Editing an antibody Fv against a CpXC domain-containing protein from Coriobacteriia

Target sequence: MGLETKKILVCDRCGESVEVDGDAAEFELARSLPDWIRLEGGRALCPRCRERYELILARHRVEIDDYLNGRL

Starting Fv, heavy and light variable domains: VH: QVQLTESGPGLVAPSQSLSITCTVSGFSLTDLLVHWVRQPPGKGLEWLVVIIGEINAYYNSALKSRLSISKDNSKSQVFLKMNSLQTDDTAMYYCAREGRRYYWGQGTTLTVSS VL: DIELTQSPATLSVTPGDSVSLSCRASQSQGDFLHWYQQKSHESPRLLIKYASEKESGIPSRFSGSGSGTDFTLSINSVETEDFGMYFCQQDEDLPYTFGGGTKLEIK

In silico complex, binder last:
């Protein structure tokens, strides 16, 4: 009989989860789950929440650029 | 003044590839949102793809296997490539910059015909 | 994908009439709904952003209302330059989607 360890990667925004190898190194996770993202501070986002996060961030960058160039 | 101008081949045979260019002025492509949208003759608008920042892109899922987008910041250009063209890819193709104000190009016509 | 249903497909009116155009979303969009005008042989022109905010330079006869799933574009006292196509567009969810359009034409 074998004893097996699993890790669960959980999206900090929506709670979606995926099982990963309990022994996997972080760069192995990035390679096997390329559509997930890890943020500074250790939070994780699933692919759907990542799309929304990146869009929100990009919209803020555009607003800042418009402000700095006198377009607001 | 913000401007976008599309340029492309005009006429292409079926099964070939499309490459169209959006040349921009008045804003930097670094960390900005540029979209491609098409409109078949007499029909509505269909969103194709957005490029976000340097390398992230999100594609219309129905066309994803045939589309790619890229940019060259130094030339102020965004490129749309579409493979395996069919006659129903005939449309006006627009690039647009998302922001507080949306800026649209005048469009470039693609006709896919033998 | 979010479906936007515009009605009616065609509005035939006389200049001076007031009209309302409807856009209904398959899921709530909050106020991430925008209205465009497109005249023959022209690119789309943004009229209303975020359901109710008029874009700079848009005449006061245009207004937008609604939130969630039901949105309305109103034109008080239609002028001859207003005839053309009107589209709604959502940018809450990728892929961005457009309604099928309402054609505003002279009676």

The site is a largely helical stretch of the target, from Arg48 to Asp66, followed by Arg71 and Leu72 in a loop. Leu55, Ala58 and Val62 form a hydrophobic strip among charged residues such as Glu51, Arg52, Glu54 and Arg59. Numbering is sequential along each chain, not by an antibody scheme. All structures and outcomes here are computed, and none has been checked by experiment. Each trial is made on, and compared with, the best design so far, called the template.

Trial 1 combines heavy L33I, N56E and R97K. In CDR-H1, Leu33 rests on target Leu55, Ala58 and Arg59. In CDR-H2, Asn56 hydrogen bonds to target Glu54, and in CDR-H3, Arg97 forms a salt bridge with target Asp66 while lying near Arg71. Predicted binding gets worse, and no reliable pose emerges. A glutamate facing Glu54 could be repelled, but the three edits cannot be separated.

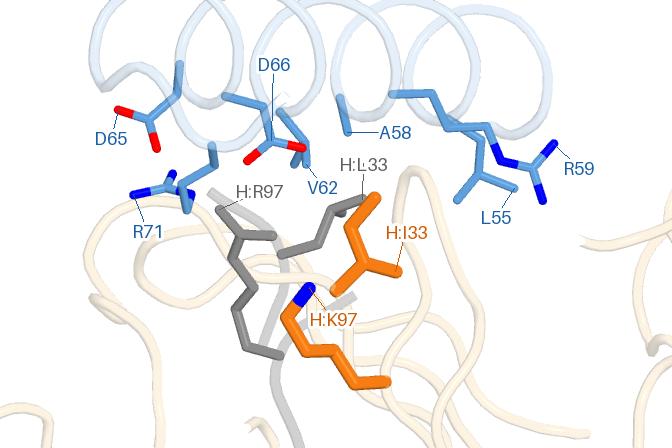
Heavy L33I and R97K near target Leu55, Ala58, Arg59, Val62, Asp66 and Arg71, with old side chains gray, new ones orange and target residues blue. In every panel, a dashed line is a polar contact in that particular model; the discussion ignores those that don't recur across predictions.

Trial 2 makes heavy N56T alone, replacing the amide that hydrogen bonds to target Glu54. The computed effect on binding is neutral. The shorter threonine only grazes Glu54, so that hydrogen bond seems dispensable. The template keeps Asn56.

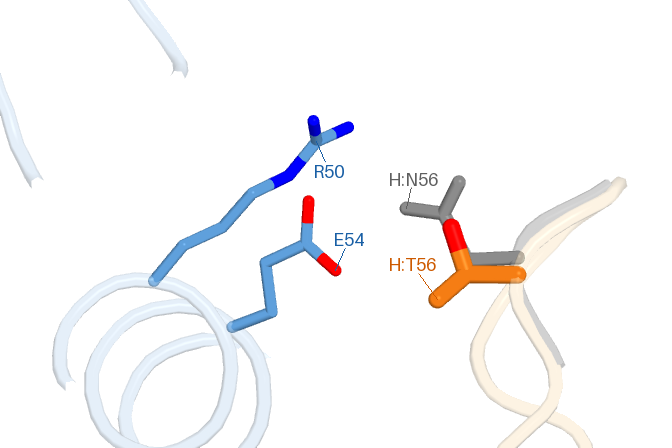
Heavy N56T beside target Arg50 and Glu54.

Trial 3 is heavy L33F, at the leucine lying against target Leu55, Ala58 and Arg59. This mutant looks like a step backward in the prediction, with no dependable placement on the target. A rigid aromatic ring may be too bulky for a spot so close to the helix.

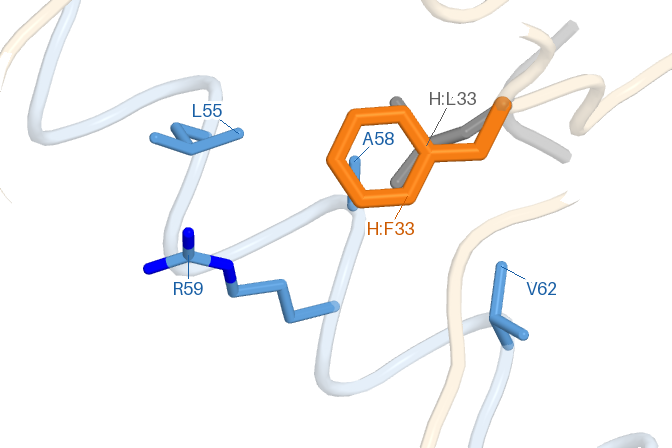
Heavy L33F with target Leu55, Ala58, Arg59 and Val62.

Trial 4 pairs heavy D31N with heavy R100G. Asp31 leans on target Arg61, and Arg100 on target Leu72. Modelled binding stays where it was. Asn31 brushes Arg61 and Val62, while Gly100 makes a backbone hydrogen bond to target Asp66. That bond may offset the lost packing, or both side chains may simply matter little. Neither edit is kept.

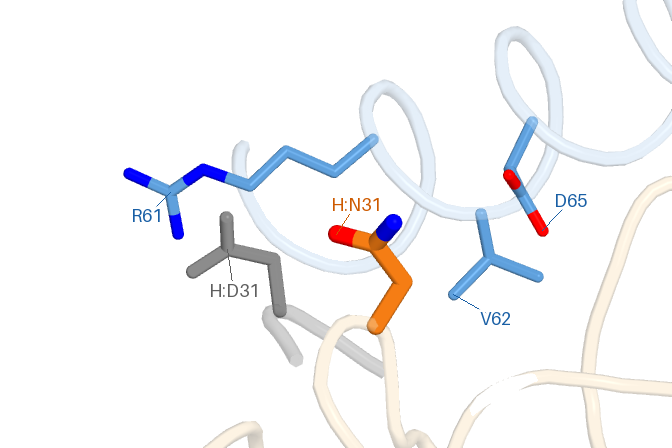
Heavy D31N near target Arg61, Val62 and Asp65.

Trial 5 is heavy Y58E. This CDR-H2 tyrosine lies against target Glu51 and hydrogen bonds to Glu54. The predicted effect is detrimental, and the complex has no trustworthy pose. The likely cause is that the edit removes a broad packing surface and puts a negative charge beside two acidic residues.

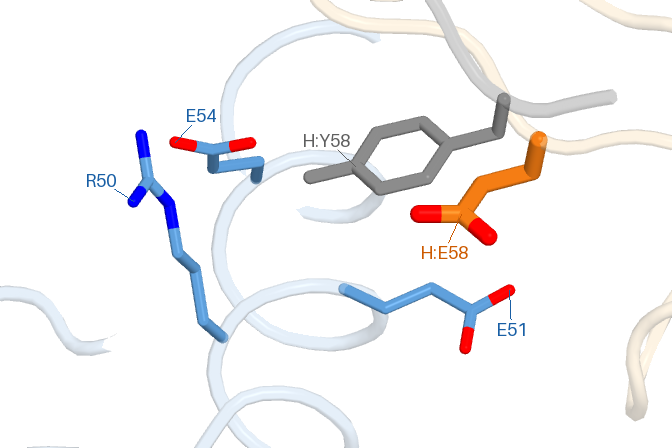
Heavy Y58E with target Arg50, Glu51 and Glu54.

Trial 6 is light D93R, a charge reversal at a CDR-L3 residue with no steady target contact. The mutant looks like an improvement in the model and becomes the template. Arg93 only skims target Arg52, but neighboring light Leu94 now settles against target Glu51. The benefit may be indirect, through the seating of this acidic loop, since the arginine's own contact does not explain it.

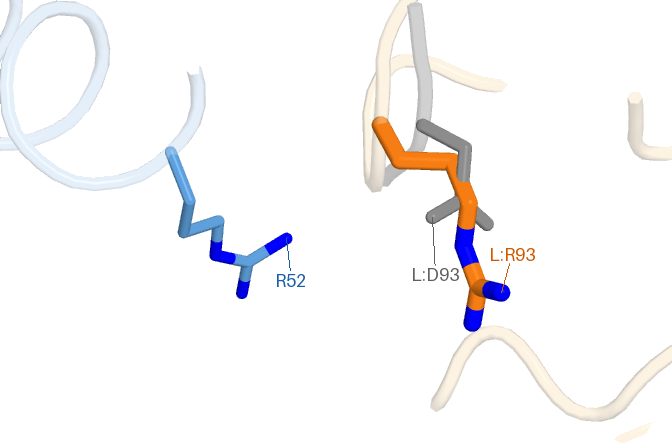
Light D93R beside target Arg52.

Trial 7 is light D91E. Asp91, also in CDR-L3, holds target Arg59 through a salt bridge and a backbone hydrogen bond. Binding is predicted to get worse, and no convincing pose is found. The charge is unchanged, so the extra methylene probably upsets the geometry around Arg59 in this template.

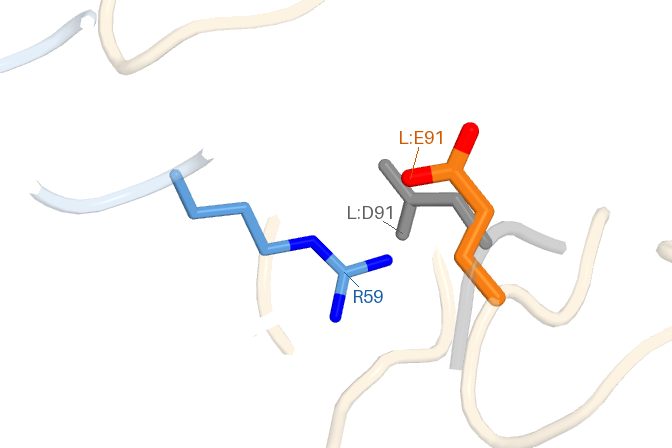
Light D91E beside target Arg59.

Trial 8 combines heavy R100Y and light Y96K. Arg100 touches target Leu72, and Tyr96 hydrogen bonds to target Arg59. The computed effect is unfavorable, leaving no reliable pose to inspect. A lysine would bring positive charge toward Arg59, a plausible cost, though the tyrosine at heavy 100 could also contribute.

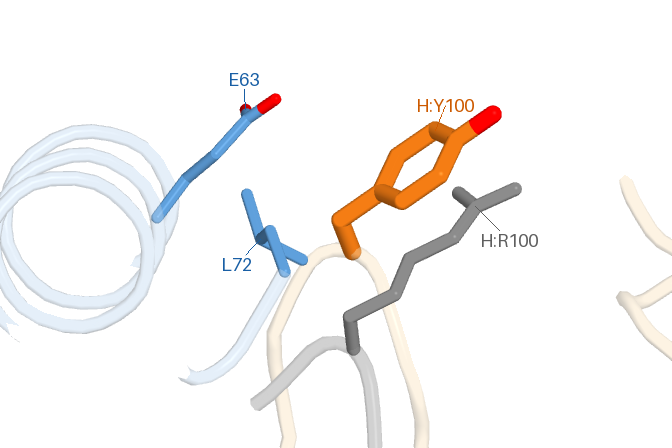
Heavy R100Y near target Glu63 and Leu72.

Trial 9 makes heavy L33I, heavy E98A and light L94M. In this template Leu33 covers target Leu55, Ala58, Arg59 and Val62, Glu98 forms a salt bridge with Arg59, and Leu94 contacts Glu51. The mutant looks like a predicted setback, and its placement is uncertain. Removing an acidic partner of Arg59 is the obvious suspect, but E98A is not tested alone.

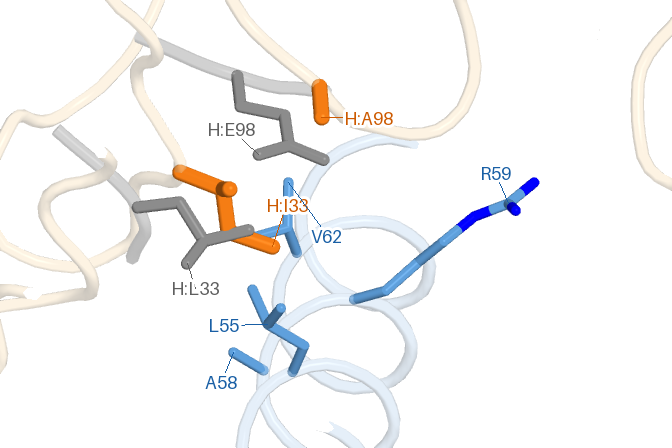
Heavy L33I and E98A with target Leu55, Ala58, Arg59 and Val62.

Trial 10 makes heavy Y58M, light R93Y and light Y96I. Tyr58 engages target Glu51 and Glu54, Arg93 lightly touches Arg52, and Tyr96 hydrogen bonds to Arg59. Modelled binding gets worse, again without a credible pose. Two interface rings disappear and the edit from trial 6 is overwritten, so any of the three could be responsible.

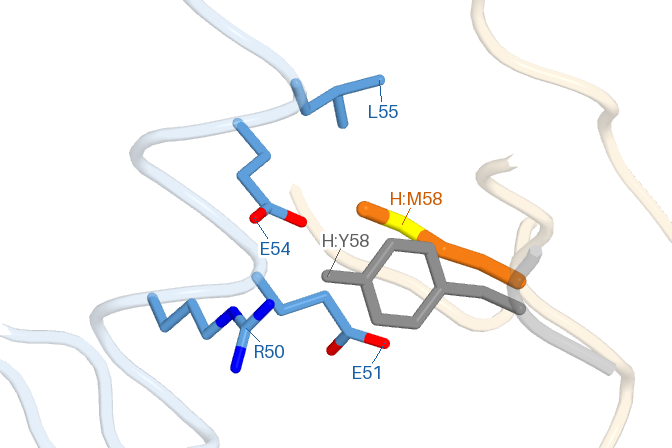
Heavy Y58M with target Arg50, Glu51, Glu54 and Leu55.

Trial 11 combines heavy L33M, heavy N56Y and light E92D. Leu33 sits on the hydrophobic strip, Asn56 hydrogen bonds to target Glu54, and Glu92 has a salt bridge and a backbone hydrogen bond to target Arg52. The predicted effect is neutral, and the template stands. Met33 retains Ala58 and Arg59, Tyr56 spreads over target Arg50, Glu51 and Glu54, and Asp92 keeps only the backbone bond. Heavy Tyr58 loses its hydrogen bond, and light Leu94 leaves Glu51. The added packing may roughly balance these losses.

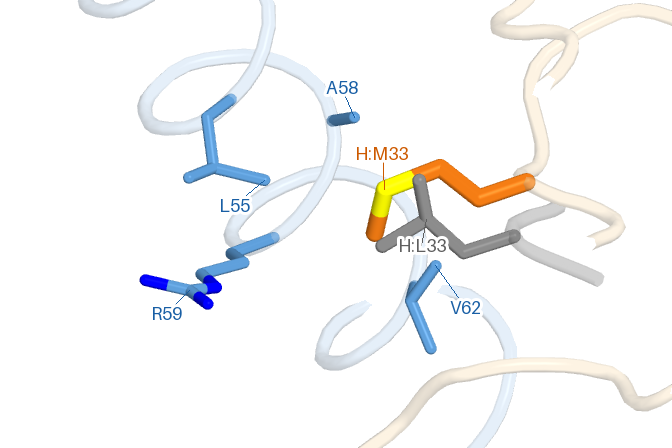
Heavy L33M with target Leu55, Ala58, Arg59 and Val62.

Trial 12 makes heavy F27M and L32I in CDR-H1, where Phe27 has only glancing contact with target Arg71 and Leu32 with target Val62. The pair looks like an improvement in the prediction, and both edits enter the template. Met27 now lies against Arg71, while Ile32 remains marginal. Heavy Val2 and Gly26 lose their contacts with Arg71, and heavy Leu33 leaves Leu55. Flexible methionine may fit the arginine's long side chain better, but the contacts are mixed and neither edit can be credited alone.

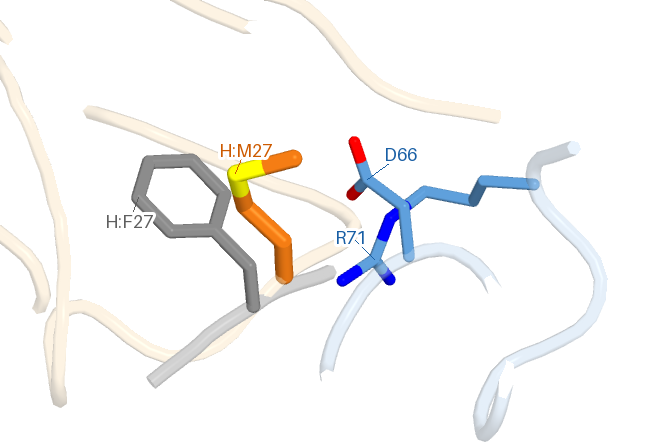
Heavy F27M near target Asp66 and Arg71.

Trial 13 is heavy Y58F, which removes the hydroxyl from the tyrosine that rests on target Glu51 and hydrogen bonds to Glu54. Computed binding stays where it was, so Tyr58 remains. The phenylalanine packs against both glutamates. Together with trials 5 and 10, this suggests that the ring matters more than the hydrogen bond.

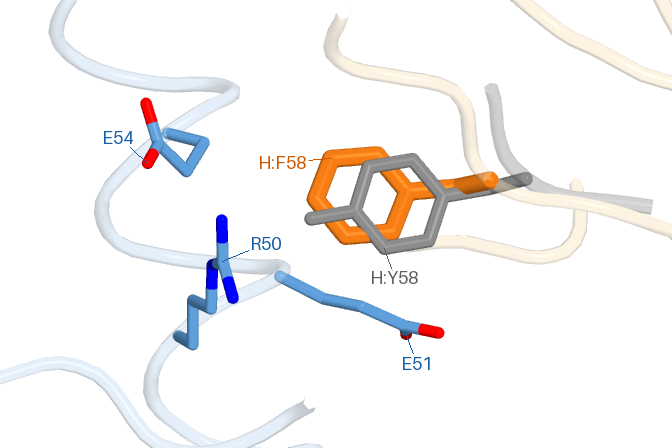
Heavy Y58F with target Arg50, Glu51 and Glu54.

Trial 14 combines heavy D31N, heavy E98D and light D91E. Asp31 contacts target Arg61, while Glu98 and Asp91 each form a salt bridge with target Arg59. The predicted effect is favorable, and all three are carried forward. Asn31 grazes Arg61, Val62 and Asp65, and Asp98 keeps its bridge. Glu91 now bridges both Arg52 and Arg59, and its backbone hydrogen bond moves to Arg52. Light Glu92 gives up its salt bridge to Arg52, and light Tyr96 its bond to Arg59.

D91E alone was unfavorable in trial 7, so its surroundings evidently matter. Shortening one acid may make room for lengthening the other around Arg59, although D31N and the edits from trial 12 also distinguish the two designs.

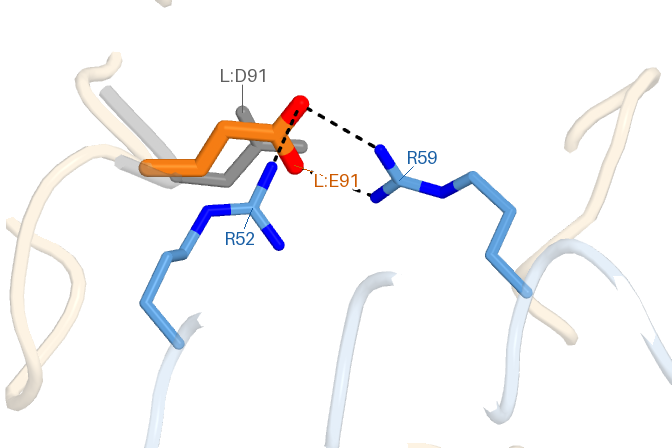
Light D91E with target Arg52 and Arg59, the old binder laid onto the new pose.

Trial 15 pairs heavy L33I with heavy R100L. Leu33 now touches target Ala58 and Arg59, and Arg100 lies against target Glu63 and Leu72. The mutant looks like a step backward in the model. Ile33 adds Leu55 and Val62, and Leu100 keeps the same neighbors. However, heavy Val50 leaves Leu55, light Glu91 stops packing against Arg52, and light Glu92 loses a salt bridge to target Arg13. Leucine cannot complement the charge of Glu63, which may be part of the cost.

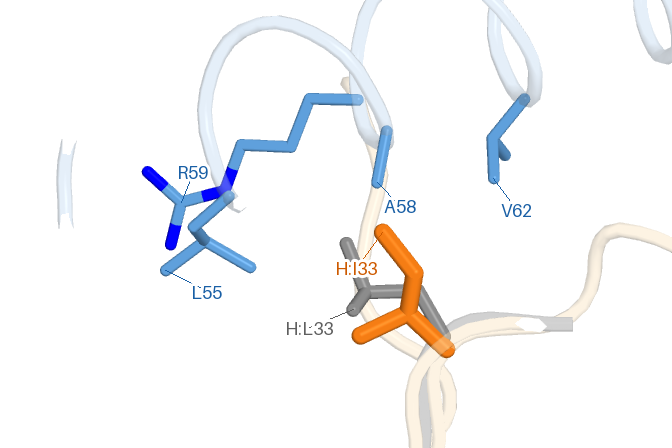
Heavy L33I with target Leu55, Ala58, Arg59 and Val62.

Trial 16 pairs heavy L33I with heavy I52L. Leu33 contacts target Ala58 and Arg59, and Ile52, in CDR-H2, contacts target Leu55. Predicted binding gets better, and both edits are kept. Ile33 extends to Val62, and Leu52 spans Glu54, Leu55 and Ala58. Heavy Ile55 gains target Glu54 and Leu57, and heavy Gly26 regains its backbone bond to Arg71, though heavy Val50, Arg97 and Arg100 lose some packing. Moving the side-chain branch at both positions may fit the helix more closely. L33I also appears in three unfavorable combinations, so its value may depend on its partners.

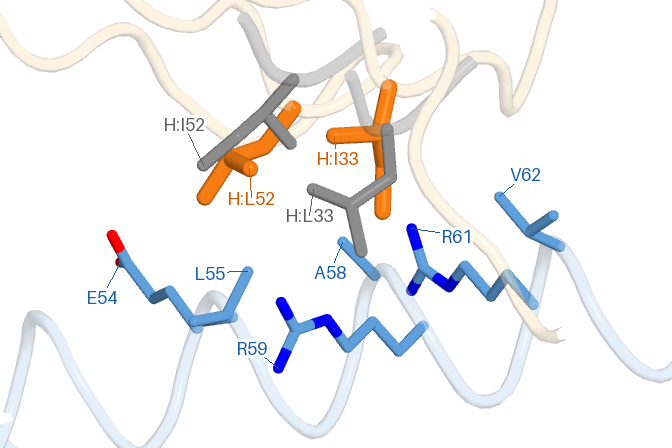
Heavy L33I and I52L with target Glu54, Leu55, Ala58, Arg59, Arg61 and Val62.

The design from trial 16 is the best overall. It carries heavy F27M, D31N, L32I, L33I, I52L and E98D, plus light D91E and D93R. It is predicted to bind far better than the start, and its modelled interface is confident.

Final sequence: VH: QVQLTESGPGLVAPSQSLSITCTVSGMSLTNIIVHWVRQPPGKGLEWLVVILGEINAYYNSALKSRLSISKDNSKSQVFLKMNSLQTDDTAMYYCARDGRRYYWGQGTTLTVSS VL: DIELTQSPATLSVTPGDSVSLSCRASQSQGDFLHWYQQKSHESPRLLIKYASEKESGIPSRFSGSGSGTDFTLSINSVETEDFGMYFCQQEERLPYTFGGGTKLEIK

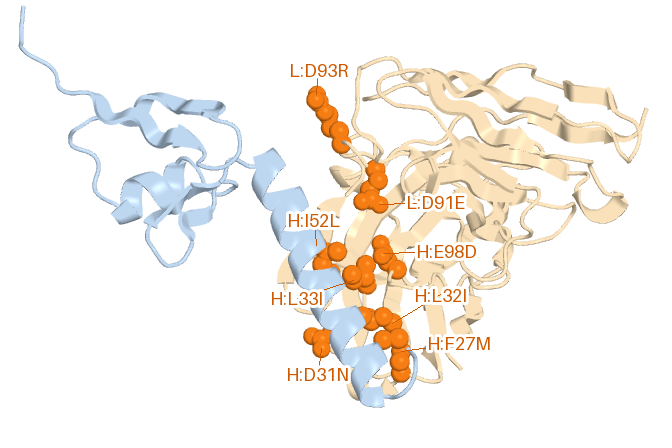
The final complex, with the target pale blue, the binder pale orange and side chains that differ from the start as orange spheres.

The predictions favor a binder that meets the target's arginines with acids and covers its hydrophobic strip with aliphatic side chains. Heavy Asp98 and light Glu91 converge on Arg59, with Glu91 also reaching Arg52, and their lengths are best chosen together. Heavy Ile33, Leu52 and Ile55 cover the helix from Glu54 to Val62. Heavy 58 favors an aromatic ring over Glu51 and Glu54, with the hydroxyl optional, while heavy 56 is more permissive. At the far end, heavy Arg97 and Arg100 pair with target Asp66 and Glu63, although a design with glycine at 100 holds level. Light 93 does better as arginine than as aspartate, and Met27 with Ile32 is favored on the heavy chain.

The clearest things to avoid are phenylalanine at heavy 33, glutamate at heavy 58, and lengthening light 91 on its own. On weaker evidence from combined edits, the predictions also disfavor removing the acid at heavy 98, replacing light Tyr96, and putting leucine or tyrosine at heavy 100.